# Side-chain swaps in a nanobody against the bacterial protease Prp

The surface of Prp covered by this nanobody is a stretch of strands with loops at its edge, where charged and polar side chains lie among aromatic and aliphatic ones. Prp is a bacterial cysteine protease involved in ribosomal protein processing. All structures here were modeled, and all binding outcomes were predicted from those models rather than measured.

Target sequence: MTRVVYKKNHGHYFECTGHSNYDQNGKDLVCAAVSTLCCTLANSLMEKGIEPIAYEDGAVVIRTSEEDLETSTIFHTVMIGFDCLAEQYGDYIEIF

Starting nanobody (VHH): EVQLVESGGGLVQAGGSLRLSCVASGITSDMTNAAWYRQPPGNERDWVATILEKGAYEADSVKGRFTVSRDNAKNTLYLQMNSLEPEDTATYYCWDIKENIWGQGTLVTVSS

Folding the sequences together gives this model.
């Protein structure tokens, strides 16, 4: 089960932890999608000078106090991606 | 409303030890992802140590001398500081990462 947390509080907080237990024919697809969304978020923010607190297998943690439109749009866009993924694979991903 | 209160600072001789505490109070703080920073006199805040659900990390300058830990039952973050050096003199702050809340700081002075 992949656990995703997003909070908009004095800036932005994002956390993605855990592993997908979706097996058989779809396991690689869910893991790849989660990894791509996390990578997109982390690297887009790093290009702006925002460094993740953790960025490794099984743990992505990002906190920023930046509230500008560009930063907020990056988080919003990536979270739409996670919402889309959870709609189709909700047994393997939880968003909080 | 969440508040963080640091304690345990003071004056200590080089080579000595101190243990800092940061107590979270209020309804929402759990200190799951938290950190210690320090601000030497006349300088910017520097990262000291971070504790996450999955592990603890210390800055290279304090690795082996400082250890960050947490007591979840007490909502308390700790920093054990050993082999203190004059360069460790600073105001030490705790940070609740999830809530983006900082404590007021505790002063540590290391004399030679």
């Amino acid at each position: 089960m992949t656990r995703v947390v997003y909070k908009k509080n004095h800036g932005h907080y994002f956390e993605c932890t855990g592993h997908s237990n979706y097996d058989q024919n779809g396991k690689d697809l869910v893991c790849a999608a989660v990894s791509t969304l996390c990578c997109t978020l982390a690297n887009s923010l790093m290009e702006k000078g925002i460094e993740p607190i953790a960025y490794e297998d099984g743990a992505v943690v990002i906190r920023t106090s930046e509230e500008d439109l560009e930063t907020s749009t990056i988080f919003h866009t990536v979270m739409i991606g996670f919402d889309c993924l959870a709609e189709q694979y909700g047994d393997y991903i939880e968003i909080f | 409303e969440v508040q963080l209160v640091e304690s345990g600072g003071g004056l200590v001789q080089a080579g000595g030890s101190l243990r800092l505490s940061c107590v979270a109070s209020g309804i929402t703080s759990d200190m799951t992802n938290a950190a210690w920073y320090r601000q030497p006199p006349g300088n910017e805040r520097d990262w000291v140590a971070t504790i996450l659900e999955k592990g603890a990390y210390e800055a290279d300058s304090v690795k082996g001398r400082f250890t960050v830990s947490r007591d979840n039952a007490k909502n308390t973050l700790y920093l054990q500081m050993n082999s203190l050096e004059p360069e460790d003199t600073a105001t030490y702050y705790c940070w609740d990462i999830k809530e983006n809340i900082w404590g007021q700081g505790t002063l540590v002075t290391v004399s030679s």

Numbering runs sequentially along each chain, with no antibody scheme applied. At the start, the binder's CDR3, from Trp95 to Asn100, lay against target Lys7, Asn9, His10, Tyr13, Ile53, Arg63 and Ser65. Binder Asn33 in CDR1 hydrogen-bonded to target Tyr13, while CDR2 approached target Glu15, Glu56 and Ala59.

A script chose the swaps, all of them in the binder. Each variant was built on, and compared with, the best design up to that point, called the current lead.

## 1. p.Tyr57Lys

The entry for p.Tyr57Lys read favorable for predicted binding. In CDR2, Tyr57 had hydrogen-bonded to target Glu56, whereas the lysine held no persistent contact. A positive charge near that glutamate may have been helpful, but the contacts did not account for the gain. This variant became the current lead.

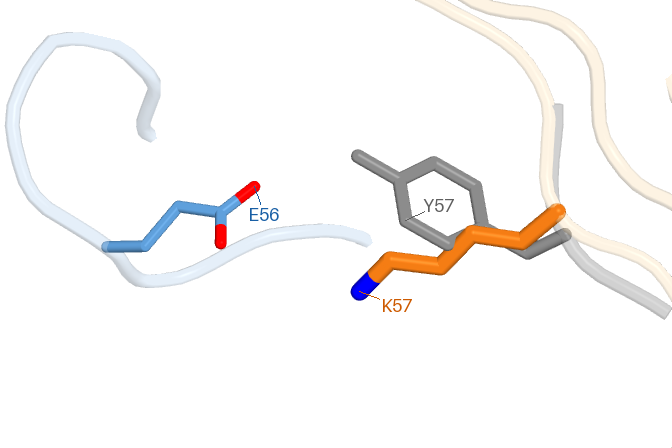
Binder p.Tyr57Lys beside target Glu56, with the old side chain gray, the new one orange and target residues blue. Throughout, dashed lines are the polar contacts of just the one model drawn; some don't hold up in repeat predictions, and the text doesn't count them.

## 2. p.Lys98Arg

Predicted affinity for the target improved after p.Lys98Arg. Like the lysine, this CDR3 arginine made backbone hydrogen bonds to target Asn9 and Arg63, rested against Tyr13 and sat near the like charge of Arg3. It added a salt bridge to target Glu15, to which binder Asn33 now also hydrogen-bonded. The longer reach and broad guanidinium group of arginine probably brought that carboxylate within range. The swap was carried forward.

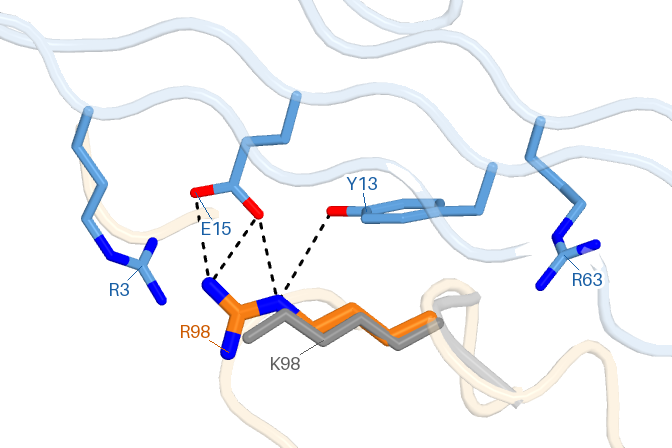
Binder p.Lys98Arg with target Arg3, Tyr13, Glu15 and Arg63.

## 3. p.Ile97Phe/p.Arg98Lys

The model suggested that p.Ile97Phe/p.Arg98Lys severely hindered recognition of the target. No reliable binding arrangement emerged, so new contacts could not be read. In the current lead, Ile97 nestled among target Tyr13, Ile53 and Arg63, and Arg98 paired with Glu15. Lysine at 98 had been workable earlier, which cast suspicion on the bulky phenyl ring, although that swap was never tested alone. Both were dropped.

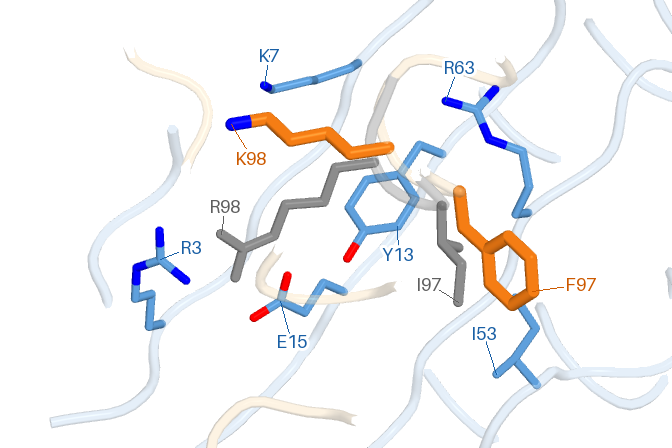
Binder p.Ile97Phe/p.Arg98Lys laid onto the earlier design's pose, with target Arg3, Lys7, Tyr13, Glu15, Ile53 and Arg63.

## 4. p.Asp30Ser

The takeaway for p.Asp30Ser was that predicted binding held about steady. Neither side chain at this CDR1 position engaged the target consistently, so removing the negative charge apparently cost little and gained little. The current lead kept Asp30.

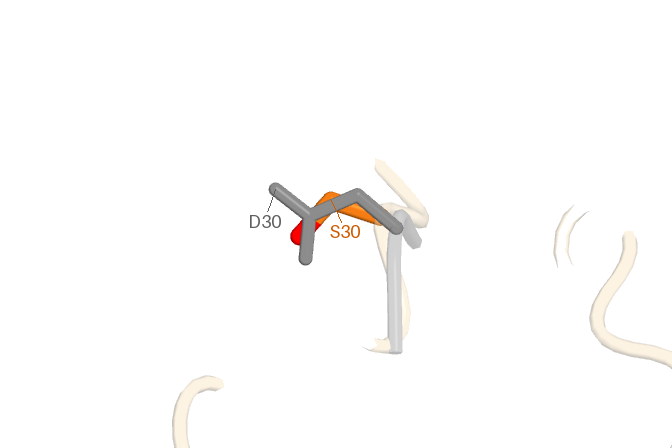
Binder p.Asp30Ser, with no target residue near enough to be drawn.

## 5. p.Asn33Val/p.Glu53Pro/p.Lys54Thr/p.Glu58Tyr

By the model's reckoning, p.Asn33Val/p.Glu53Pro/p.Lys54Thr/p.Glu58Tyr was a stronger binder than the current lead. In CDR1, Val33 gave up the asparagine's hydrogen bonds to target Tyr13 and Glu15 and only grazed those residues and Val61. In CDR2, Glu53 had sat close to the like-charged target Glu15, while its proline replacement leaned on target Thr17.

Binder Lys54, which by then lay against target Glu56 in a salt bridge, gave way to a threonine resting on target Ala59. Binder position 58 had no lasting contact before or after, and binder Leu52 shifted from target Ile53 to Ala54. Relief of the repulsion between glutamates was a plausible contributor, but no single swap could be credited. All four entered the current lead.

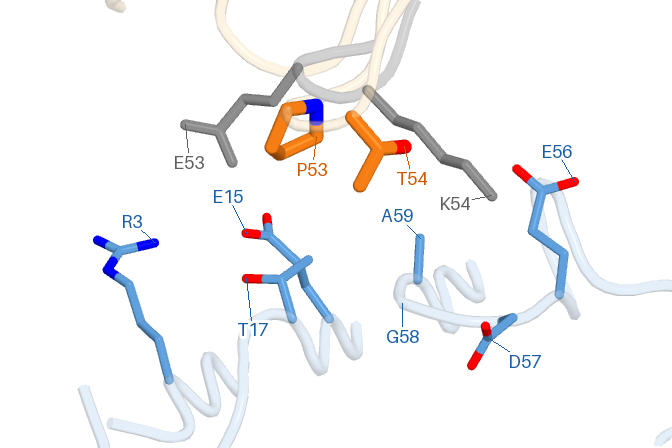
Binder p.Glu53Pro/p.Lys54Thr near target Glu15, Thr17, Glu56 and Ala59.

## 6. p.Met31Val

The computed effect of p.Met31Val was unfavorable for binding. Neither residue at this CDR1 position held on to the target, yet contacts changed elsewhere. Binder Trp95 lost target Ile53, and binder Asn100 lost its packing with target His10 and its hydrogen bond to Ser65, while binder Thr54 picked up target Gly58. The branched valine may have reshaped CDR1 and nudged the whole binder. Met31 stayed.

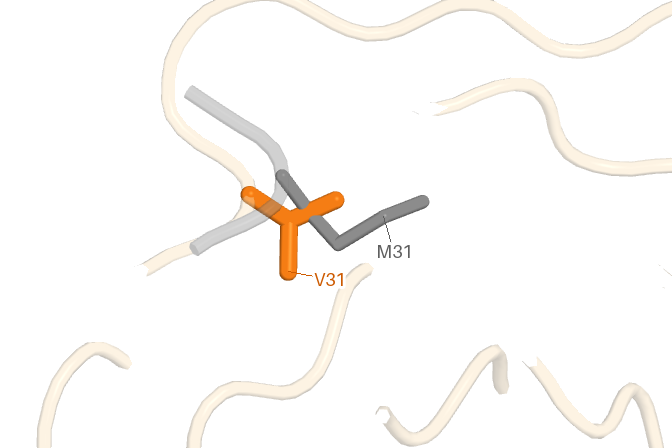
Binder p.Met31Val, with no target residue within drawing range.

## 7. p.Thr28Gly/p.Thr32Glu

After p.Thr28Gly/p.Thr32Glu, modeled affinity for the target improved. Neither CDR1 position had a sustained target contact before or after, and the only change noted was that binder Leu52 left target Ala54. The contacts therefore offered no explanation. Glycine's backbone freedom or the added negative charge could have mattered, but the swaps were not separated. Both were carried forward.

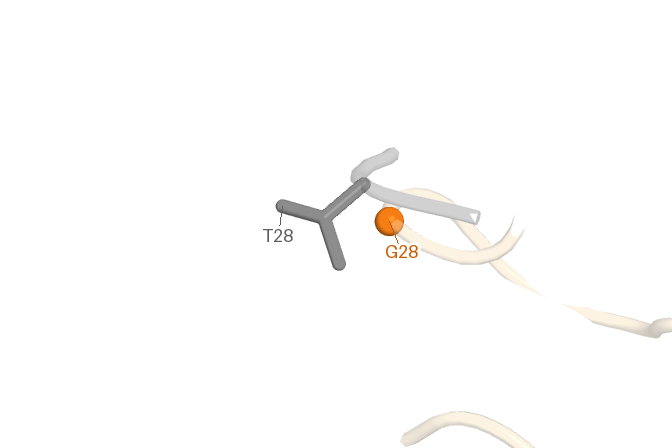
Binder p.Thr28Gly, with no target residue close enough to appear.

## 8. p.Ile97Val

The model indicated that p.Ile97Val hindered recognition of the target. Valine kept the isoleucine's partners, target Tyr13, Ile53 and Arg63, along with the backbone hydrogen bond to Arg63. Being one carbon smaller, it probably filled the space between them less completely, a difference that the identity of the partners alone would not reveal. Ile97 was retained.

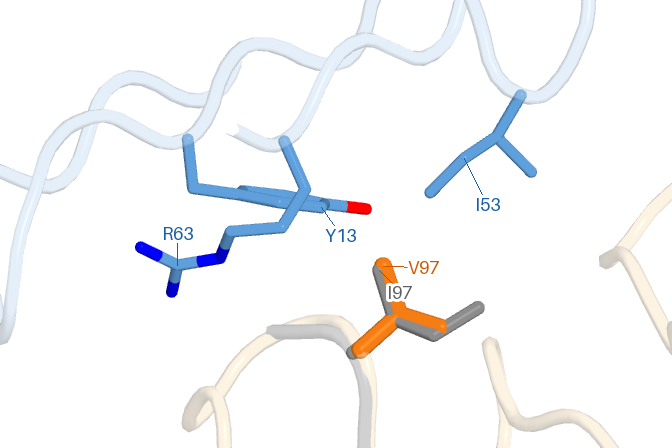
Binder p.Ile97Val among target Tyr13, Ile53 and Arg63.

## 9. p.Val33Trp

For p.Val33Trp, the takeaway was that predicted binding deteriorated sharply. Valine had only brushed target Tyr13, Glu15 and Val61, and with tryptophan the model could not place the binder convincingly. Light contact did not necessarily mean spare room, and the indole ring was probably too large for the gap. The swap was discarded.

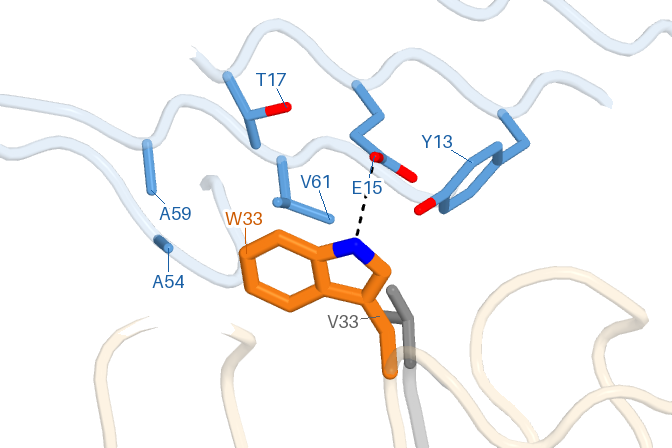
Binder p.Val33Trp with target Tyr13, Glu15, Thr17, Ala54, Ala59 and Val61.

## 10. p.Thr50Val

As modeled, the p.Thr50Val variant was about as good a binder as the current lead. Both of these similarly shaped CDR2 side chains just skimmed target Ile53, so exchanging a hydroxyl for a methyl seemed to matter little. Binder Leu52 regained its contact with target Ala54 without evident benefit. Thr50 remained.

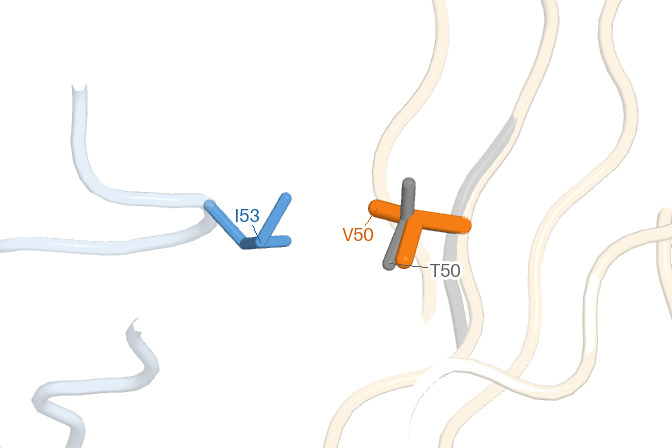
Binder p.Thr50Val beside target Ile53.

## 11. p.Asn100Asp

The entry for p.Asn100Asp read unfavorable for predicted binding. In CDR3, Asn100 had hydrogen-bonded to target Ser65 and the backbone of His10 while lying against His10 and Arg63. Aspartate kept the packing and bonded to His10, but the links to that residue's backbone and to Ser65 disappeared.

Binder Glu99 also lost a hydrogen bond to target Asn9, although binder Lys57 gained one to the backbone of target Ile53. An amide can both donate and accept hydrogen bonds, whereas a carboxylate only accepts, which may explain the poorer fit. Asn100 was kept.

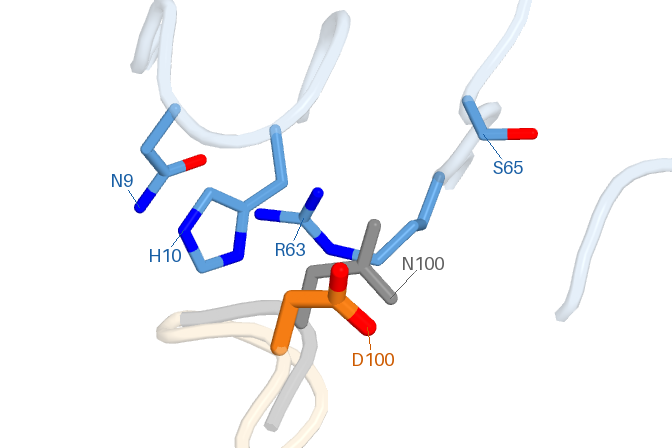
Binder p.Asn100Asp with target Asn9, His10, Arg63 and Ser65.

## 12. p.Glu99Lys

Expected affinity for the target was greatly reduced after p.Glu99Lys. The CDR3 glutamate had formed a salt bridge with target Lys7 and a hydrogen bond to Asn9, while the lysine merely grazed Arg63. Its neighbors suffered too: binder Arg98 lost its backbone bond to target Asn9, and binder Asn100 lost its bonds to target His10 and Ser65. Reversing the charge beside a target lysine probably loosened this whole stretch of the loop. Glu99 stayed.

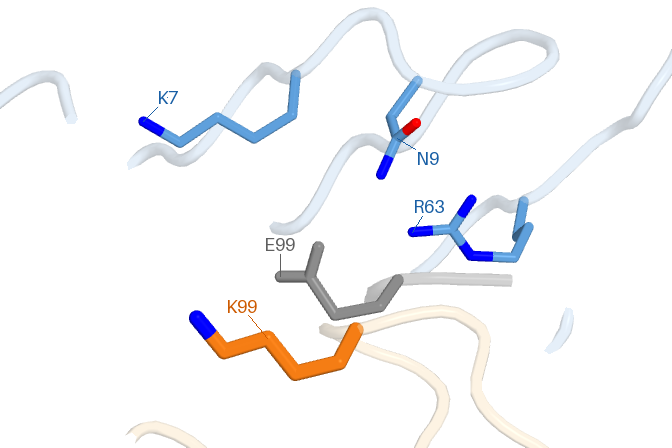
Binder p.Glu99Lys with target Lys7, Asn9 and Arg63.

## 13. p.Val33Tyr

The model suggested that p.Val33Tyr strongly impaired recognition of the target. Where valine had made only glancing contact, tyrosine hydrogen-bonded to target Glu15 and pressed against Glu15 and Val61. Meanwhile, binder Glu99 lost its hydrogen bond to target Asn9. As with tryptophan, a large ring here may have disturbed the seating of the binder, outweighing the local gains. The current lead was unchanged.

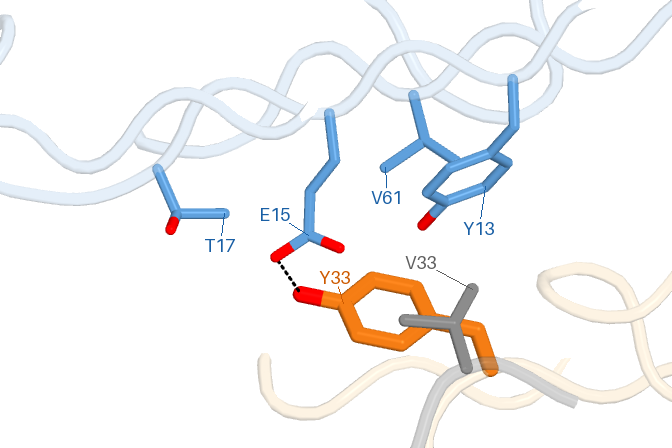
Binder p.Val33Tyr with target Tyr13, Glu15, Thr17 and Val61.

## 14. p.Val33Pro/p.Asn100Leu

The takeaway from p.Val33Pro/p.Asn100Leu was a steep decline in predicted binding. The complex was too uncertain for contacts to be assigned. Leucine's side chain could not have reproduced the hydrogen bonds from Asn100 to target His10 and Ser65, and proline might have distorted the CDR1 backbone near target Tyr13. Either or both could have been responsible, and neither was kept.

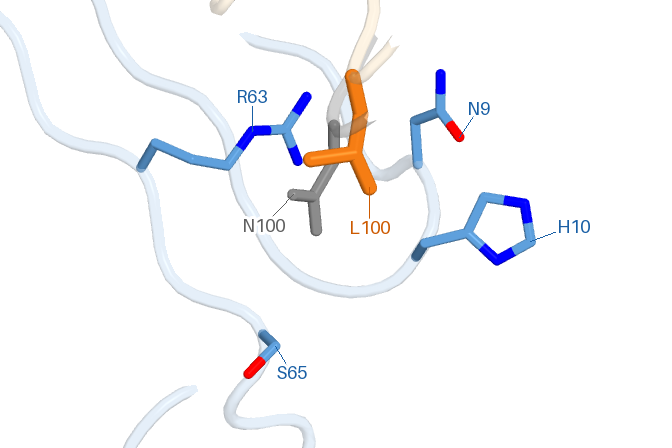
Binder p.Asn100Leu with target Asn9, His10, Arg63 and Ser65.

## 15. p.Val33Ile/p.Thr50Glu/p.Arg98Tyr/p.Glu99Asp

By the model's reckoning, p.Val33Ile/p.Thr50Glu/p.Arg98Tyr/p.Glu99Asp was a far weaker binder than the current lead. It yielded no dependable complex. Tyrosine removed the charge that had paired Arg98 with target Glu15, and aspartate shortened the reach toward target Lys7. Isoleucine added bulk at binder position 33, while Glu50 introduced a charge near the nonpolar target Ile53. The loss could not be apportioned, and all four were set aside.

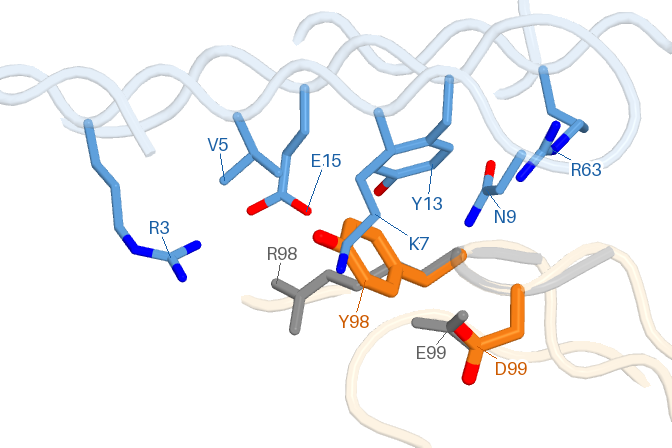
Binder p.Arg98Tyr/p.Glu99Asp laid onto the earlier design's pose, with target residues including Lys7, Asn9, Tyr13, Glu15 and Arg63.

## 16. p.Arg98Gly

The computed effect of p.Arg98Gly was unfavorable for binding. Glycine preserved the backbone hydrogen bonds to target Asn9 and Arg63 and removed the like charge near Arg3, but forfeited the Tyr13 packing and Glu15 salt bridge. Binder Glu32 now paired with target Arg3, though close to the like-charged Glu15, and binder Leu52 met target Ala54.

Binder Trp95, Glu99 and Asn100 lost contacts with target Ile53, Asn9 and Ser65, respectively. The arginine side chain thus appeared to steady the loop as well as supply its own contacts, and it was retained.

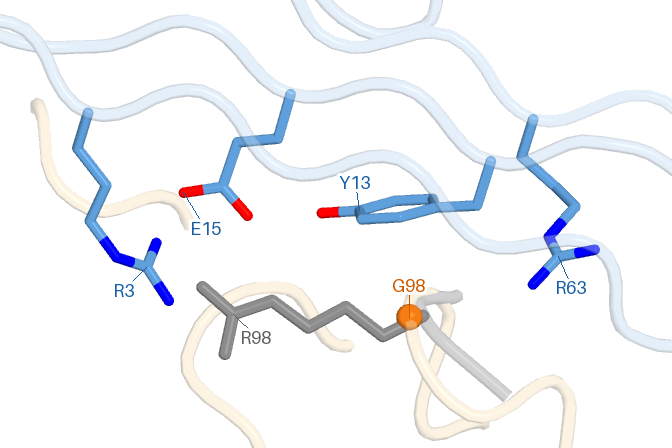
Binder p.Arg98Gly with target Arg3, Tyr13, Glu15 and Arg63.

## The final lead

The best design overall was variant 7, which carried p.Thr28Gly/p.Thr32Glu/p.Asn33Val/p.Glu53Pro/p.Lys54Thr/p.Tyr57Lys/p.Glu58Tyr/p.Lys98Arg. It was predicted to bind far better than the starting nanobody, and its interface was modeled with confidence. In that complex, binder Lys57 formed a salt bridge with target Glu56, which had not been seen when the swap was first made.

Final sequence: EVQLVESGGGLVQAGGSLRLSCVASGIGSDMEVAAWYRQPPGNERDWVATILPTGAKYADSVKGRFTVSRDNAKNTLYLQMNSLEPEDTATYYCWDIRENIWGQGTLVTVSS

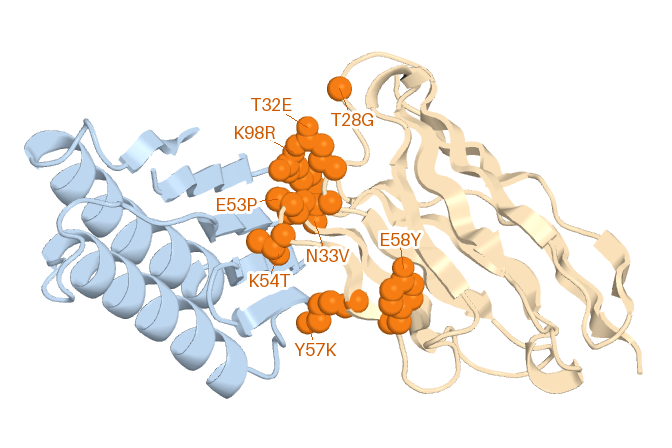
The whole final complex, with the target pale blue, the binder pale orange and side chains that differ from the start as orange spheres.

## What the predictions favored against Prp

CDR3 carried most of the interface, with backbone hydrogen bonds to target Asn9 and Arg63. Binder Trp95, never varied, covered target Ile53 and Arg63. Beside it, the predictions favored isoleucine at 97 to fill the space by target Tyr13, arginine at 98 to reach target Glu15, glutamate at 99 for target Lys7 and Asn9, and a neutral amide at 100 for target His10 and Ser65.

In CDR2, the favored design set compact, uncharged residues at binder positions 53 and 54 against target Thr17 and Ala59, and a lysine at 57 opposite target Glu56. Position 33 accommodated small residues such as valine or asparagine. The support for Val33, Pro53 and Thr54 came only from a combined swap, while the tested swaps at 30 and 50 made little difference alone.

The predictions argued against large aromatic rings at binder position 33, trimming the side chains at 97 or 98, a positive charge at 99 and a carboxylate at 100. Phenylalanine at 97 was suspect but not isolated, and valine at 31 was disfavored despite lying off the interface. New contacts elsewhere did not make up for a disturbed CDR3.